The starting design was an antibody Fv modelled against the mammalian E3 SUMO-protein ligase NSE2. All structures and binding outcomes described here were computed, and none was measured.

Target sequence: MIVTQSQTNFICPITQLEMKKPVKNKVCGHTYEEEAIVRMIESKHRRRKKACCPKIGCSHTDVKMSDLVQDEALRRAIESHNKKRNRHSE

Starting design: VH: QVQLQESGPGLVAPSQSLSITCTVSGFSLSNNIINWVRQPPGKGLEWLGMIDIDGDTYYNSALKSRLSISKDNSKSQVFLKMNSLHTDDTARYYCARLKRGSLDYWGQGTTVTVSS VL: DIVLTQSPASLSASVGETVTITCRASGNVGDKLAWYQQKQGKSPQLLVYYSDDVADGVPSRFSGSGSGTQYSLKINSLQPDDFGSYYCQHAWTNVLTFGGGTKLEIK

Co-folded model of the target and the binder:
């Protein structure tokens, strides 16, 4: 039996790729690839604007670096999922 | 190469149902959100709905009772169904990919004419 | 649902002019506003996302601005190829909405 699930919580809403270094926004609870959200925040701040949460349907309008925390549980879940898929390559 | 292509019936009678297939390539439906948009002849764009990466669907509130969107990730296909057609449902129907709150790639569209 | 009102509905301008099209939202959409160009007989093409980010391959004479409920698309040094229709669209919620469109005619 082939398990083909690509876990939806593993996909960054900015890059549309599986995250490697997920960070969680403490305000809205959404997660992103760290480098991607940092770049977005910095780009908007250089234009003297606030960065909105990039998750579709989220109304959070002021994403700050100080609200981002490493999501170690999600990172481990992604790594565990990838190890299960890769064990048959040995 | 990112591509989307719509395939539909062309001519449909009033009160019947419309089914359109969007076939995508160059990206995975398991990672991407697909939207449906229509444009009546000579008129503006009207968003119909979308299906997200989890398979959750969202619809234009005025049309929600008549719309159904589904997908098959393994076939790279997204499906639009609209029931109880009226002549004012005549339009060009597009599928498009959502990225960063915007529709970055569109199909060519398929024209559906609702007429007796 | 949030309603987007574009103005003007139609516009004539000469090659080389600078034009501005506006989009007013009935509620705050943050920066989740996009602009599209549609040439006659063609699919829409993305110009601007997140209110002021220009999409890849779009000429630098196109720019977006605005926040909250008021947004603008500016076209500097208008070219003959710029005629067509322009639409704004928000993605503030999971229910997207387009503006009514602006038809740009080149004189």
């Amino acid at each position: 039996m082939i398990v083909t699930q690509s876990q939806t919580n593993f996909i960054c809403p900015i890059t549309q790729l599986e995250m490697k270094k997920p960070v969680k926004n403490k305000v809205c609870g959404h997660t992103y690839e760290e480098e991607a959200i940092v770049r977005m925040i910095e780009s908007k701040h250089r234009r003297r604007k606030k960065a909105c949460c990039p998750k579709i349907g989220c109304s959070h309008t002021d994403v700050k670096m100080s609200d981002l925390v490493q999501d170690e549980a999600l990172r481990r879940a992604i790594e565990s999922h990838n190890k299960k898929r890769n064990r048959h390559s040995e | 190469q990112v591509q989307l292509q719509e395939s539909g019936p062309g001519l449909v009678a009033p009160s019947q149902s419309l089914s359109i297939t969007c076939t995508v390539s160059g990206f995975s439906l398991s990672n991407n959100i697909i939207n449906w948009v229509r444009q009546p002849p000579g008129k503006g764009l009207e968003w119909l709905g979308m299906i997200d990466i989890d398979g959750d669907t969202y619809y234009n509130s005025a049309l929600k009772s008549r719309l159904s969107i589904s997908k098959d990730n393994s076939k790279s296909q997204v499906f639009l169904k609209m029931n109880s057609l009226h002549t004012d449902d005549t339009a060009r129907y597009y599928c498009a990919r959502l990225k960063r709150g915007s529709l970055d790639y569109w199909g060519q569209g398929t024209t559906v004419t609702v007429s007796s | 649902d949030i309603v987007l009102t574009q103005s003007p509905a139609s516009l004539s301008a000469s090659v080389g002019e600078t034009v501005t099209i506006t989009c007013r939202a009935s509620g705050n959409v943050g920066d989740k506003l996009a602009w599209y160009q549609q040439k006659q007989g063609k699919s829409p093409q993305l110009l601007v996302y997140y209110s002021d980010d220009v999409a890849d391959g779009v000429p630098s004479r196109f720019s977006g601005s605005g926040s909250g409920t008021q947004y603008s698309l500016k076209i500097n040094s208008l070219q003959p190829d710029d005629f067509g229709s322009y639409y704004c669209q928000h993605a503030w919620t999971n229910v997207l909405t387009f503006g009514g469109g602006t038809k740009l005619e080149i004189k």

Binder residues carry H: for the heavy chain or L: for the light chain, and target residues have no prefix. Numbering is sequential along each chain and follows no antibody scheme.

The light chain faced a basic patch, where L:Asp31, L:Asp52 and L:Asp53 formed a network of salt bridges with Lys44, Arg47 and Lys49. L:Lys32 and L:Asn94 hydrogen-bonded to the backbone of the target loop spanning Cys53 to Cys58, while L:Tyr50 rested against Met40 and L:Trp92 against Ser59 and Thr61. Heavy-chain CDR-H1 and CDR-H2 covered Thr8 and Ile11, and CDR-H3 reached Gln16 and Ile56. Each round made replacements in the template, meaning the best design so far, and was judged against it.

## Round 1

H:Ile53Phe/L:Ser51Glu changed an isoleucine packed against Thr8 and Ile11 and a serine that grazed Lys44 and Lys49. The pair was computed to be strongly unfavorable and was dropped. No reliable pose emerged. Either larger side chain may have crowded the interface, but their effects could not be separated.

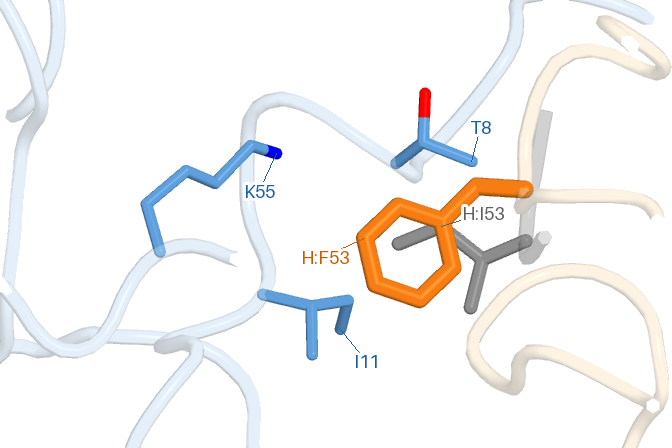
H:Ile53Phe beside Thr8, Ile11 and Lys55, with the old side chain gray, the new one orange and target residues blue. Dashes in these pictures mark polar contacts in a single prediction; the description keeps to bonds found in a majority of the models.

## Round 2

L:Ser51Arg alone replaced that serine at the fringe of Lys44 and Lys49. The modelled interface deteriorated sharply, leaving the template unchanged. The variant could not be placed with confidence. Repulsion from the lysines was plausible, though bulk would also fit the earlier result involving glutamate.

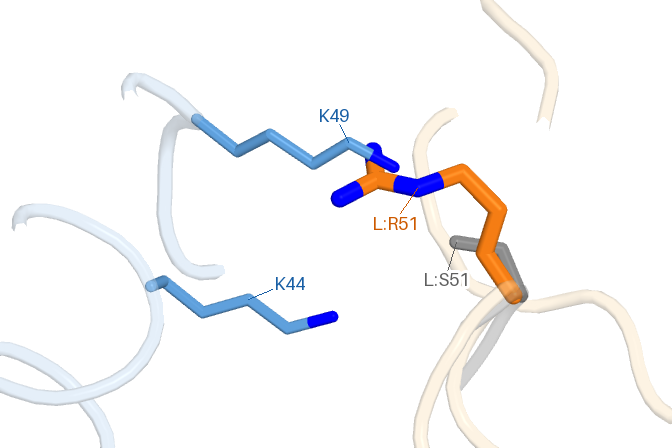
L:Ser51Arg laid onto the template's pose, near Lys44 and Lys49.

## Round 3

In H:Leu98Gln/L:Gly30Lys, the leucine had lain against Ile56 and the glycine had just reached Cys52. The variant underperformed badly in silico and was discarded. It had no dependable pose. Glutamine may have spoiled a nonpolar contact, or lysine may have lacked room.

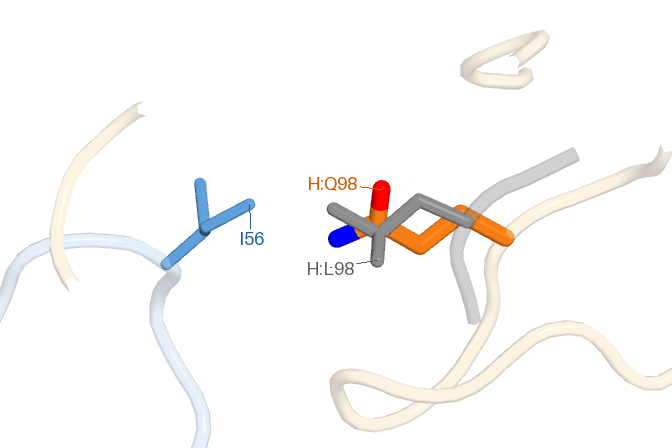
H:Leu98Gln next to Ile56.

## Round 4

H:Ser30Thr/L:Asp52Thr altered a serine with no lasting target contact and an aspartate salt-bridged to Lys44, Arg47 and Lys49. The modelled interaction got much weaker, and the template stayed. No convincing pose remained. Losing the negative charge was the likelier cause, although neither replacement was tested alone.

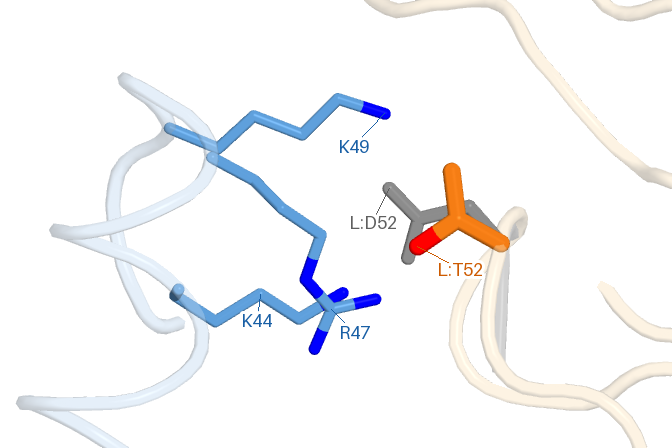
L:Asp52Thr overlaid on the template's pose among Lys44, Arg47 and Lys49.

## Round 5

L:Gly30Ser added a small side chain where glycine had brushed Cys52. This was computed to be highly unfavorable and was not kept. The pose became uncertain, suggesting that the position needed either glycine's small size or a backbone conformation that other residues adopt poorly.

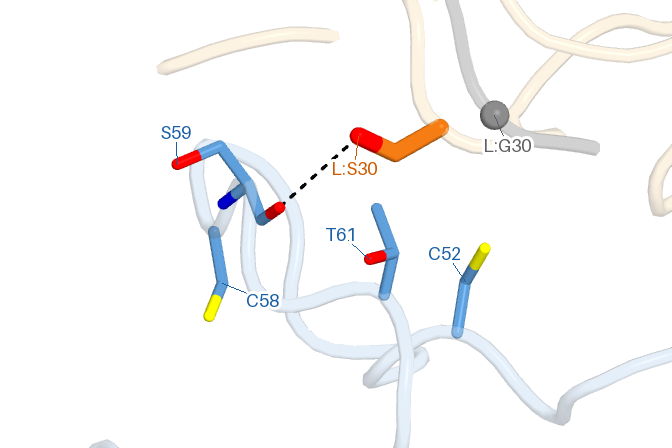
L:Gly30Ser with Cys52, Cys58, Ser59 and Thr61.

## Round 6

L:Gly30Trp/L:Asp31Gln changed the same glycine and its neighbor, which paired with Lys44 and leaned on Cys52. The modelled interface deteriorated severely, so neither was retained. No trustworthy pose was found. Given round 5, losing glycine may have been enough, leaving the cost of neutralizing the aspartate unknown.

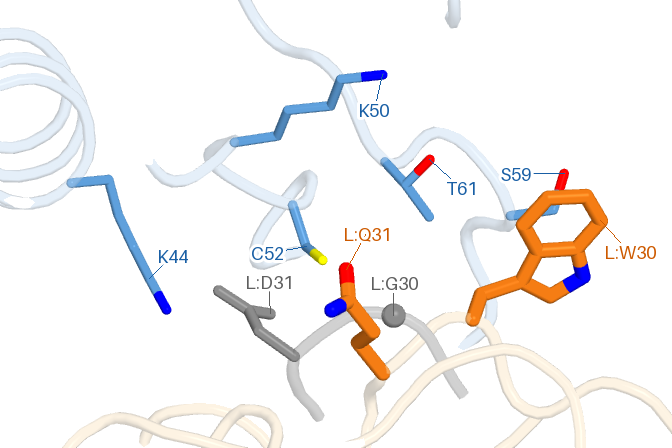
L:Gly30Trp/L:Asp31Gln amid Lys44, Lys50, Cys52, Ser59 and Thr61.

## Round 7

L:Asp53Gln/L:Trp92Tyr replaced an aspartate bridging to Lys44 and Arg47 and the tryptophan covering Ser59 and Thr61. In silico the pair greatly underperformed the template, which stood. Without a reliable pose, lost charge and a smaller aromatic surface both remained possible explanations.

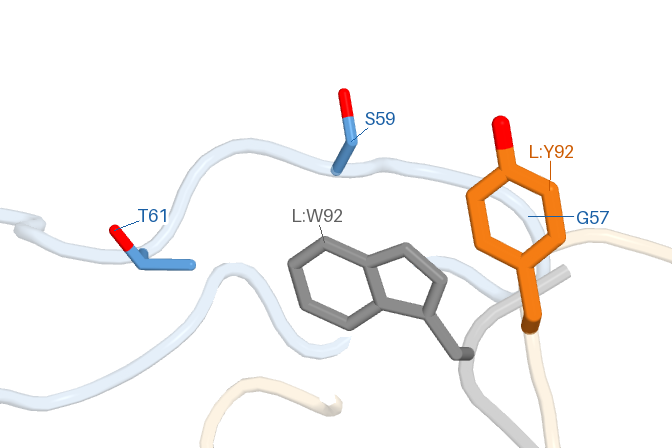
L:Trp92Tyr superimposed on the template's pose, by Gly57, Ser59 and Thr61.

## Round 8

H:Lys99Phe put an aromatic ring where lysine had packed against Gln16. The modelled interface improved, and this variant became the template. The phenylalanine itself held no steady target contact. Elsewhere, H:Arg100 gained a hydrogen bond to the Ile14 backbone, and L:Asn94 lost its bond to Gly57. The benefit may have been indirect, through a resettled CDR-H3 or less positive charge facing a basic target.

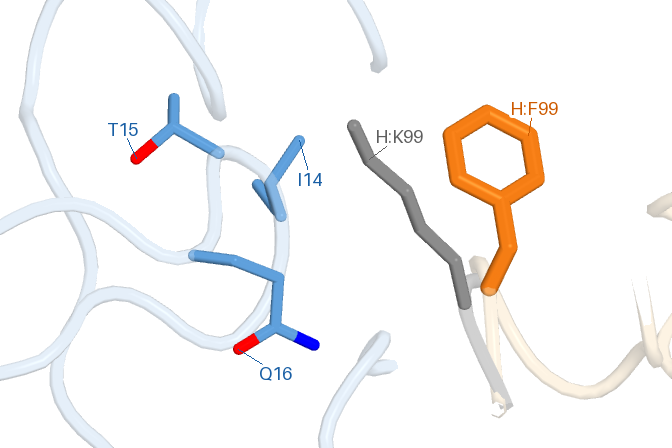
H:Lys99Phe near Ile14, Thr15 and Gln16.

## Round 9

L:Asp52Glu lengthened the acid that engaged Lys44, Arg47 and Lys49 and also made a backbone hydrogen bond with Arg47. The modelled interaction got far weaker, and aspartate was kept. Although the charge was conserved, no confident placement survived, which suggested that the site depended on aspartate's short reach and geometry.

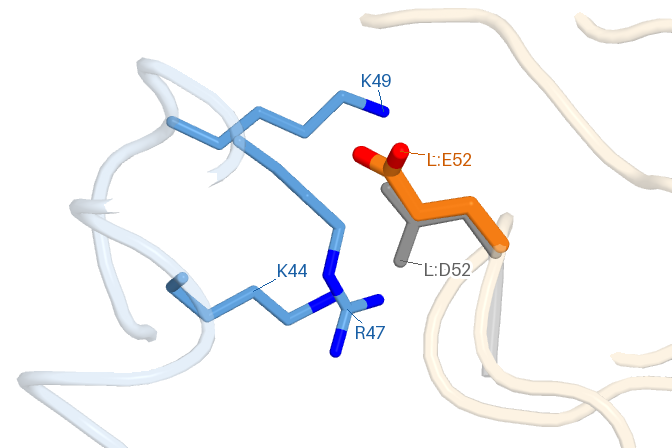
L:Asp52Glu laid onto the template's pose, with Lys44, Arg47 and Lys49.

## Round 10

H:Arg100Asp/L:Ala91His changed the arginine bonded to the Ile14 backbone and an alanine skimming Ile56. Computed to be very unfavorable, the pair was set aside. The pose was unresolved. Aspartate could not have donated arginine's side-chain hydrogen bond, and histidine may have been too large beside Ile56.

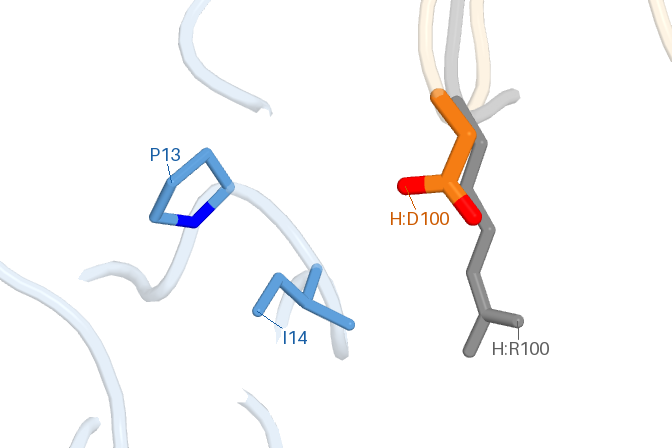
H:Arg100Asp overlaid on the template's pose beside Pro13 and Ile14.

## Round 11

H:Leu98Asp/L:Asp53Arg put a charge on the position touching Ile56 and reversed the one paired with Lys44 and Arg47. The modelled interface deteriorated greatly, and the template held. No credible pose emerged. An acid against a nonpolar side chain and an arginine among basic residues were both plausible liabilities.

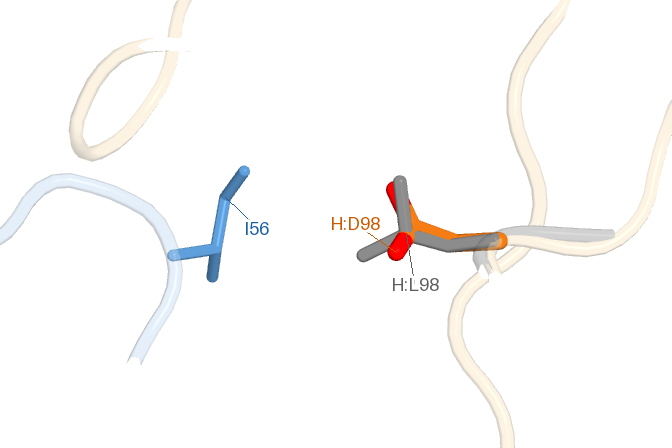
H:Leu98Asp placed on the template's pose next to Ile56.

## Round 12

H:Gly101Leu/H:Ser102Ala replaced CDR-H3 residues that had no persistent contact with the target. The variant outperformed the template in silico and took its place. H:Leu101 packed against Pro54 and Ile56, while H:Ala102 still lacked a steady partner. H:Met50 now met Ile56, and H:Phe99 settled against Thr15 and Gln16. The bond from H:Arg100 to Ile14 and the bridge from L:Asp53 to Lys44 disappeared. Added nonpolar packing probably outweighed those losses, though either replacement could have helped shape the loop.

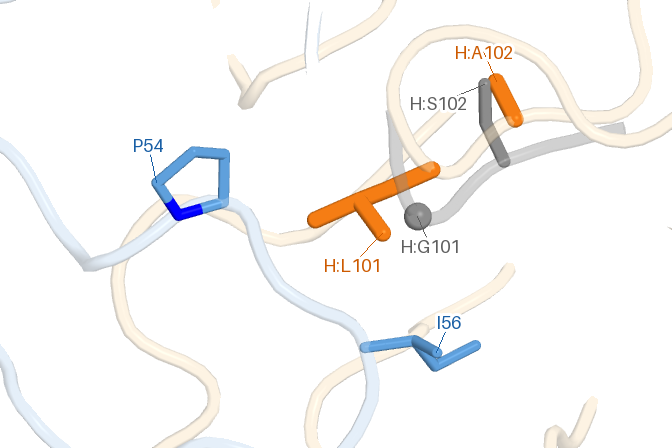
H:Gly101Leu/H:Ser102Ala with Pro54 and Ile56.

## Round 13

H:Ser28Pro/L:Thr93Ser involved a serine without stable target contacts and a threonine lightly touching Ile56 and Gly57. The modelled interaction was essentially unchanged, so the template was retained. L:Ser93 formed a backbone-to-backbone hydrogen bond with Gly57, and H:Leu98 regained packing against Ile56, but L:Lys32 lost its bond to Lys55. These shifts may have cancelled out.

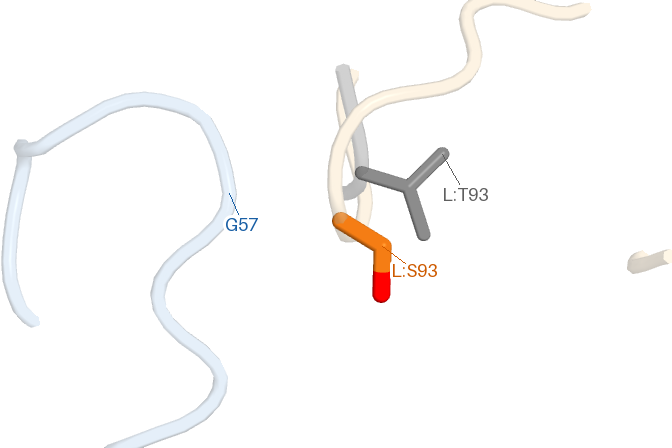
L:Thr93Ser beside Gly57.

## Round 14

H:Leu98Phe/H:Leu101Ile changed a leucine that now only grazed Ile56 and another seated on Pro54 and Ile56. The combination was computed to be unfavorable and was not adopted. H:Phe98 and H:Ile33 contacted Ile56, but H:Ile101 had no steady contact and H:Phe99 left Thr15. L:Asp31 traded its packing against Lys44 and Cys52 for a salt bridge to Lys49. Isoleucine's branching near the backbone, or the new ring's bulk, may have displaced the loop.

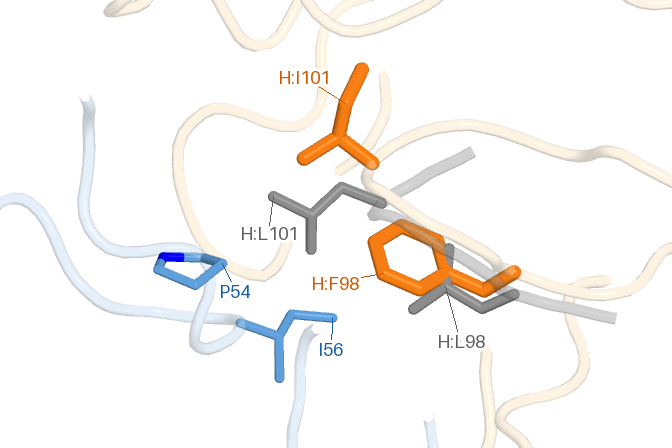
H:Leu98Phe/H:Leu101Ile near Pro54 and Ile56.

## Round 15

H:Leu101Phe/L:Lys32Asp enlarged the leucine on Pro54 and Ile56 and replaced the lysine bonded to the backbone of Cys53, Lys55 and Cys58. The variant underperformed by a wide margin in silico and was rejected. Its pose could not be established. Aspartate probably suited backbone carbonyls poorly, since it cannot donate hydrogen bonds as lysine does, and phenylalanine may have added crowding.

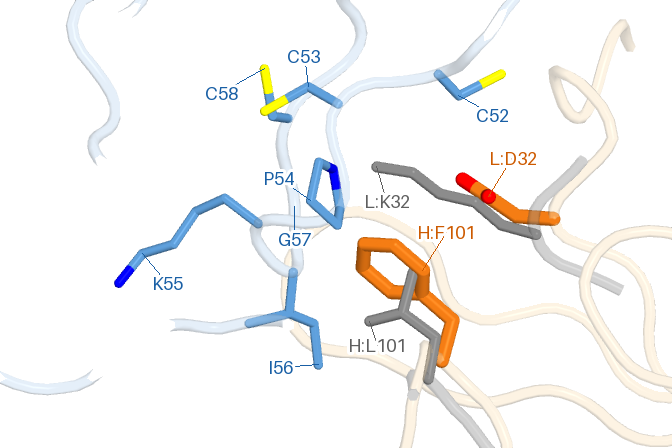
H:Leu101Phe/L:Lys32Asp along the target segment from Cys52 to Cys58.

## Round 16

H:Phe99Leu/L:Trp92His shrank the side chains lying against Thr15 and Gln16 and against Ser59 and Thr61, respectively. The modelled interaction got much weaker, and the template remained. H:Leu99 kept only Gln16, and L:His92 only Ser59. L:Lys32 lost its bonds to Cys53 and Lys55 and rested on Cys52 instead. H:Leu98 packed against Ile56 and L:Asp53 bridged to Lys44 again, but these gains apparently could not offset the reduced coverage and lost hydrogen bonds.

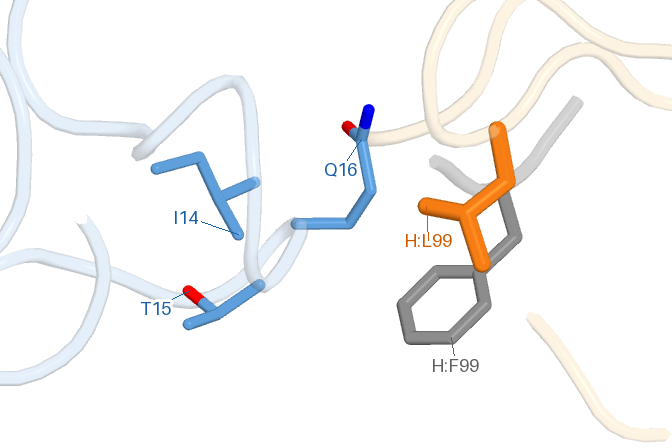
H:Phe99Leu by Ile14, Thr15 and Gln16.

## Round 17

H:Ser28Pro/L:Val95Pro introduced prolines at positions with no sustained target contact. The modelled interface improved, and both were carried forward. Neither proline engaged the target steadily, but L:Trp92 gained a backbone-to-backbone hydrogen bond with Gly57, and L:Leu96 packed against Ile56. Proline restricts the backbone, so L:Pro95 may have held CDR-L3 in a suitable shape. The neutral round 13, which shared H:Ser28Pro, fitted that reading without proving it.

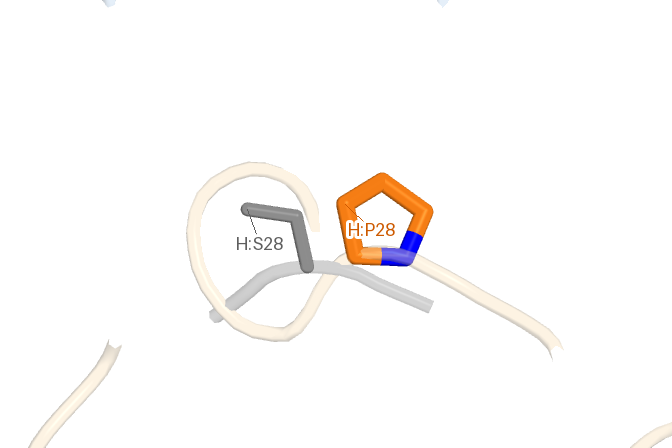
H:Ser28Pro, with no target residue near enough to draw.

## The resulting design

The best design came from round 17 and carried H:Ser28Pro/H:Lys99Phe/H:Gly101Leu/H:Ser102Ala/L:Val95Pro. It far outperformed the starting design in silico, and its interface was predicted with confidence.

Final design: VH: QVQLQESGPGLVAPSQSLSITCTVSGFPLSNNIINWVRQPPGKGLEWLGMIDIDGDTYYNSALKSRLSISKDNSKSQVFLKMNSLHTDDTARYYCARLFRLALDYWGQGTTVTVSS VL: DIVLTQSPASLSASVGETVTITCRASGNVGDKLAWYQQKQGKSPQLLVYYSDDVADGVPSRFSGSGSGTQYSLKINSLQPDDFGSYYCQHAWTNPLTFGGGTKLEIK

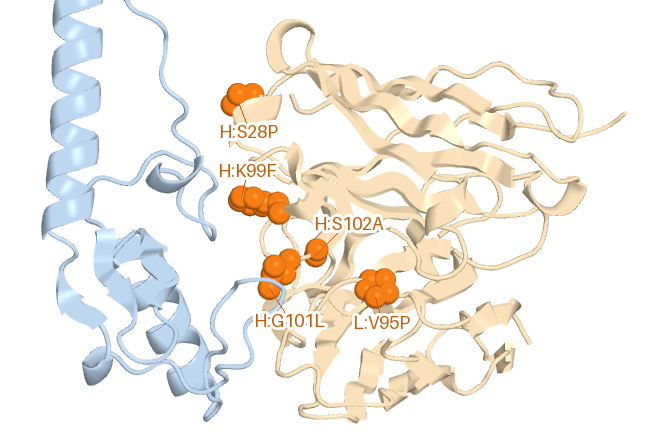
The whole final complex, with the target pale blue, the binder pale orange and side chains that differ from the start as orange spheres.

The predictions favored acidic residues at L:31, L:52 and L:53 facing Lys44, Arg47 and Lys49, with the clearest evidence for aspartate at L:52. They also favored keeping a hydrogen-bond donor, L:Lys32, against the target loop's backbone, and small residues at L:30 (glycine) and L:51 (serine).

Around Ile56, the preferred surface was nonpolar, built from H:Met50, L:Leu96 and H:Leu101, which also covered Pro54. Large aromatics suited H:99, over Thr15 and Gln16, and L:92, over Ser59 and Thr61, with proline at L:95 possibly supporting the loop. H:Asn31, H:Ile53 and H:Asp54 still held the Thr8 and Ile11 region, and L:Tyr50 held Met40, though none was tested individually.

The predictions argued against serine at L:30, arginine at L:51 and even the conservative glutamate at L:52. Less directly, because the evidence came from paired replacements, they disfavored neutralizing or reversing the light chain's interface charges, placing polar residues at H:98, and shrinking the aromatic contacts.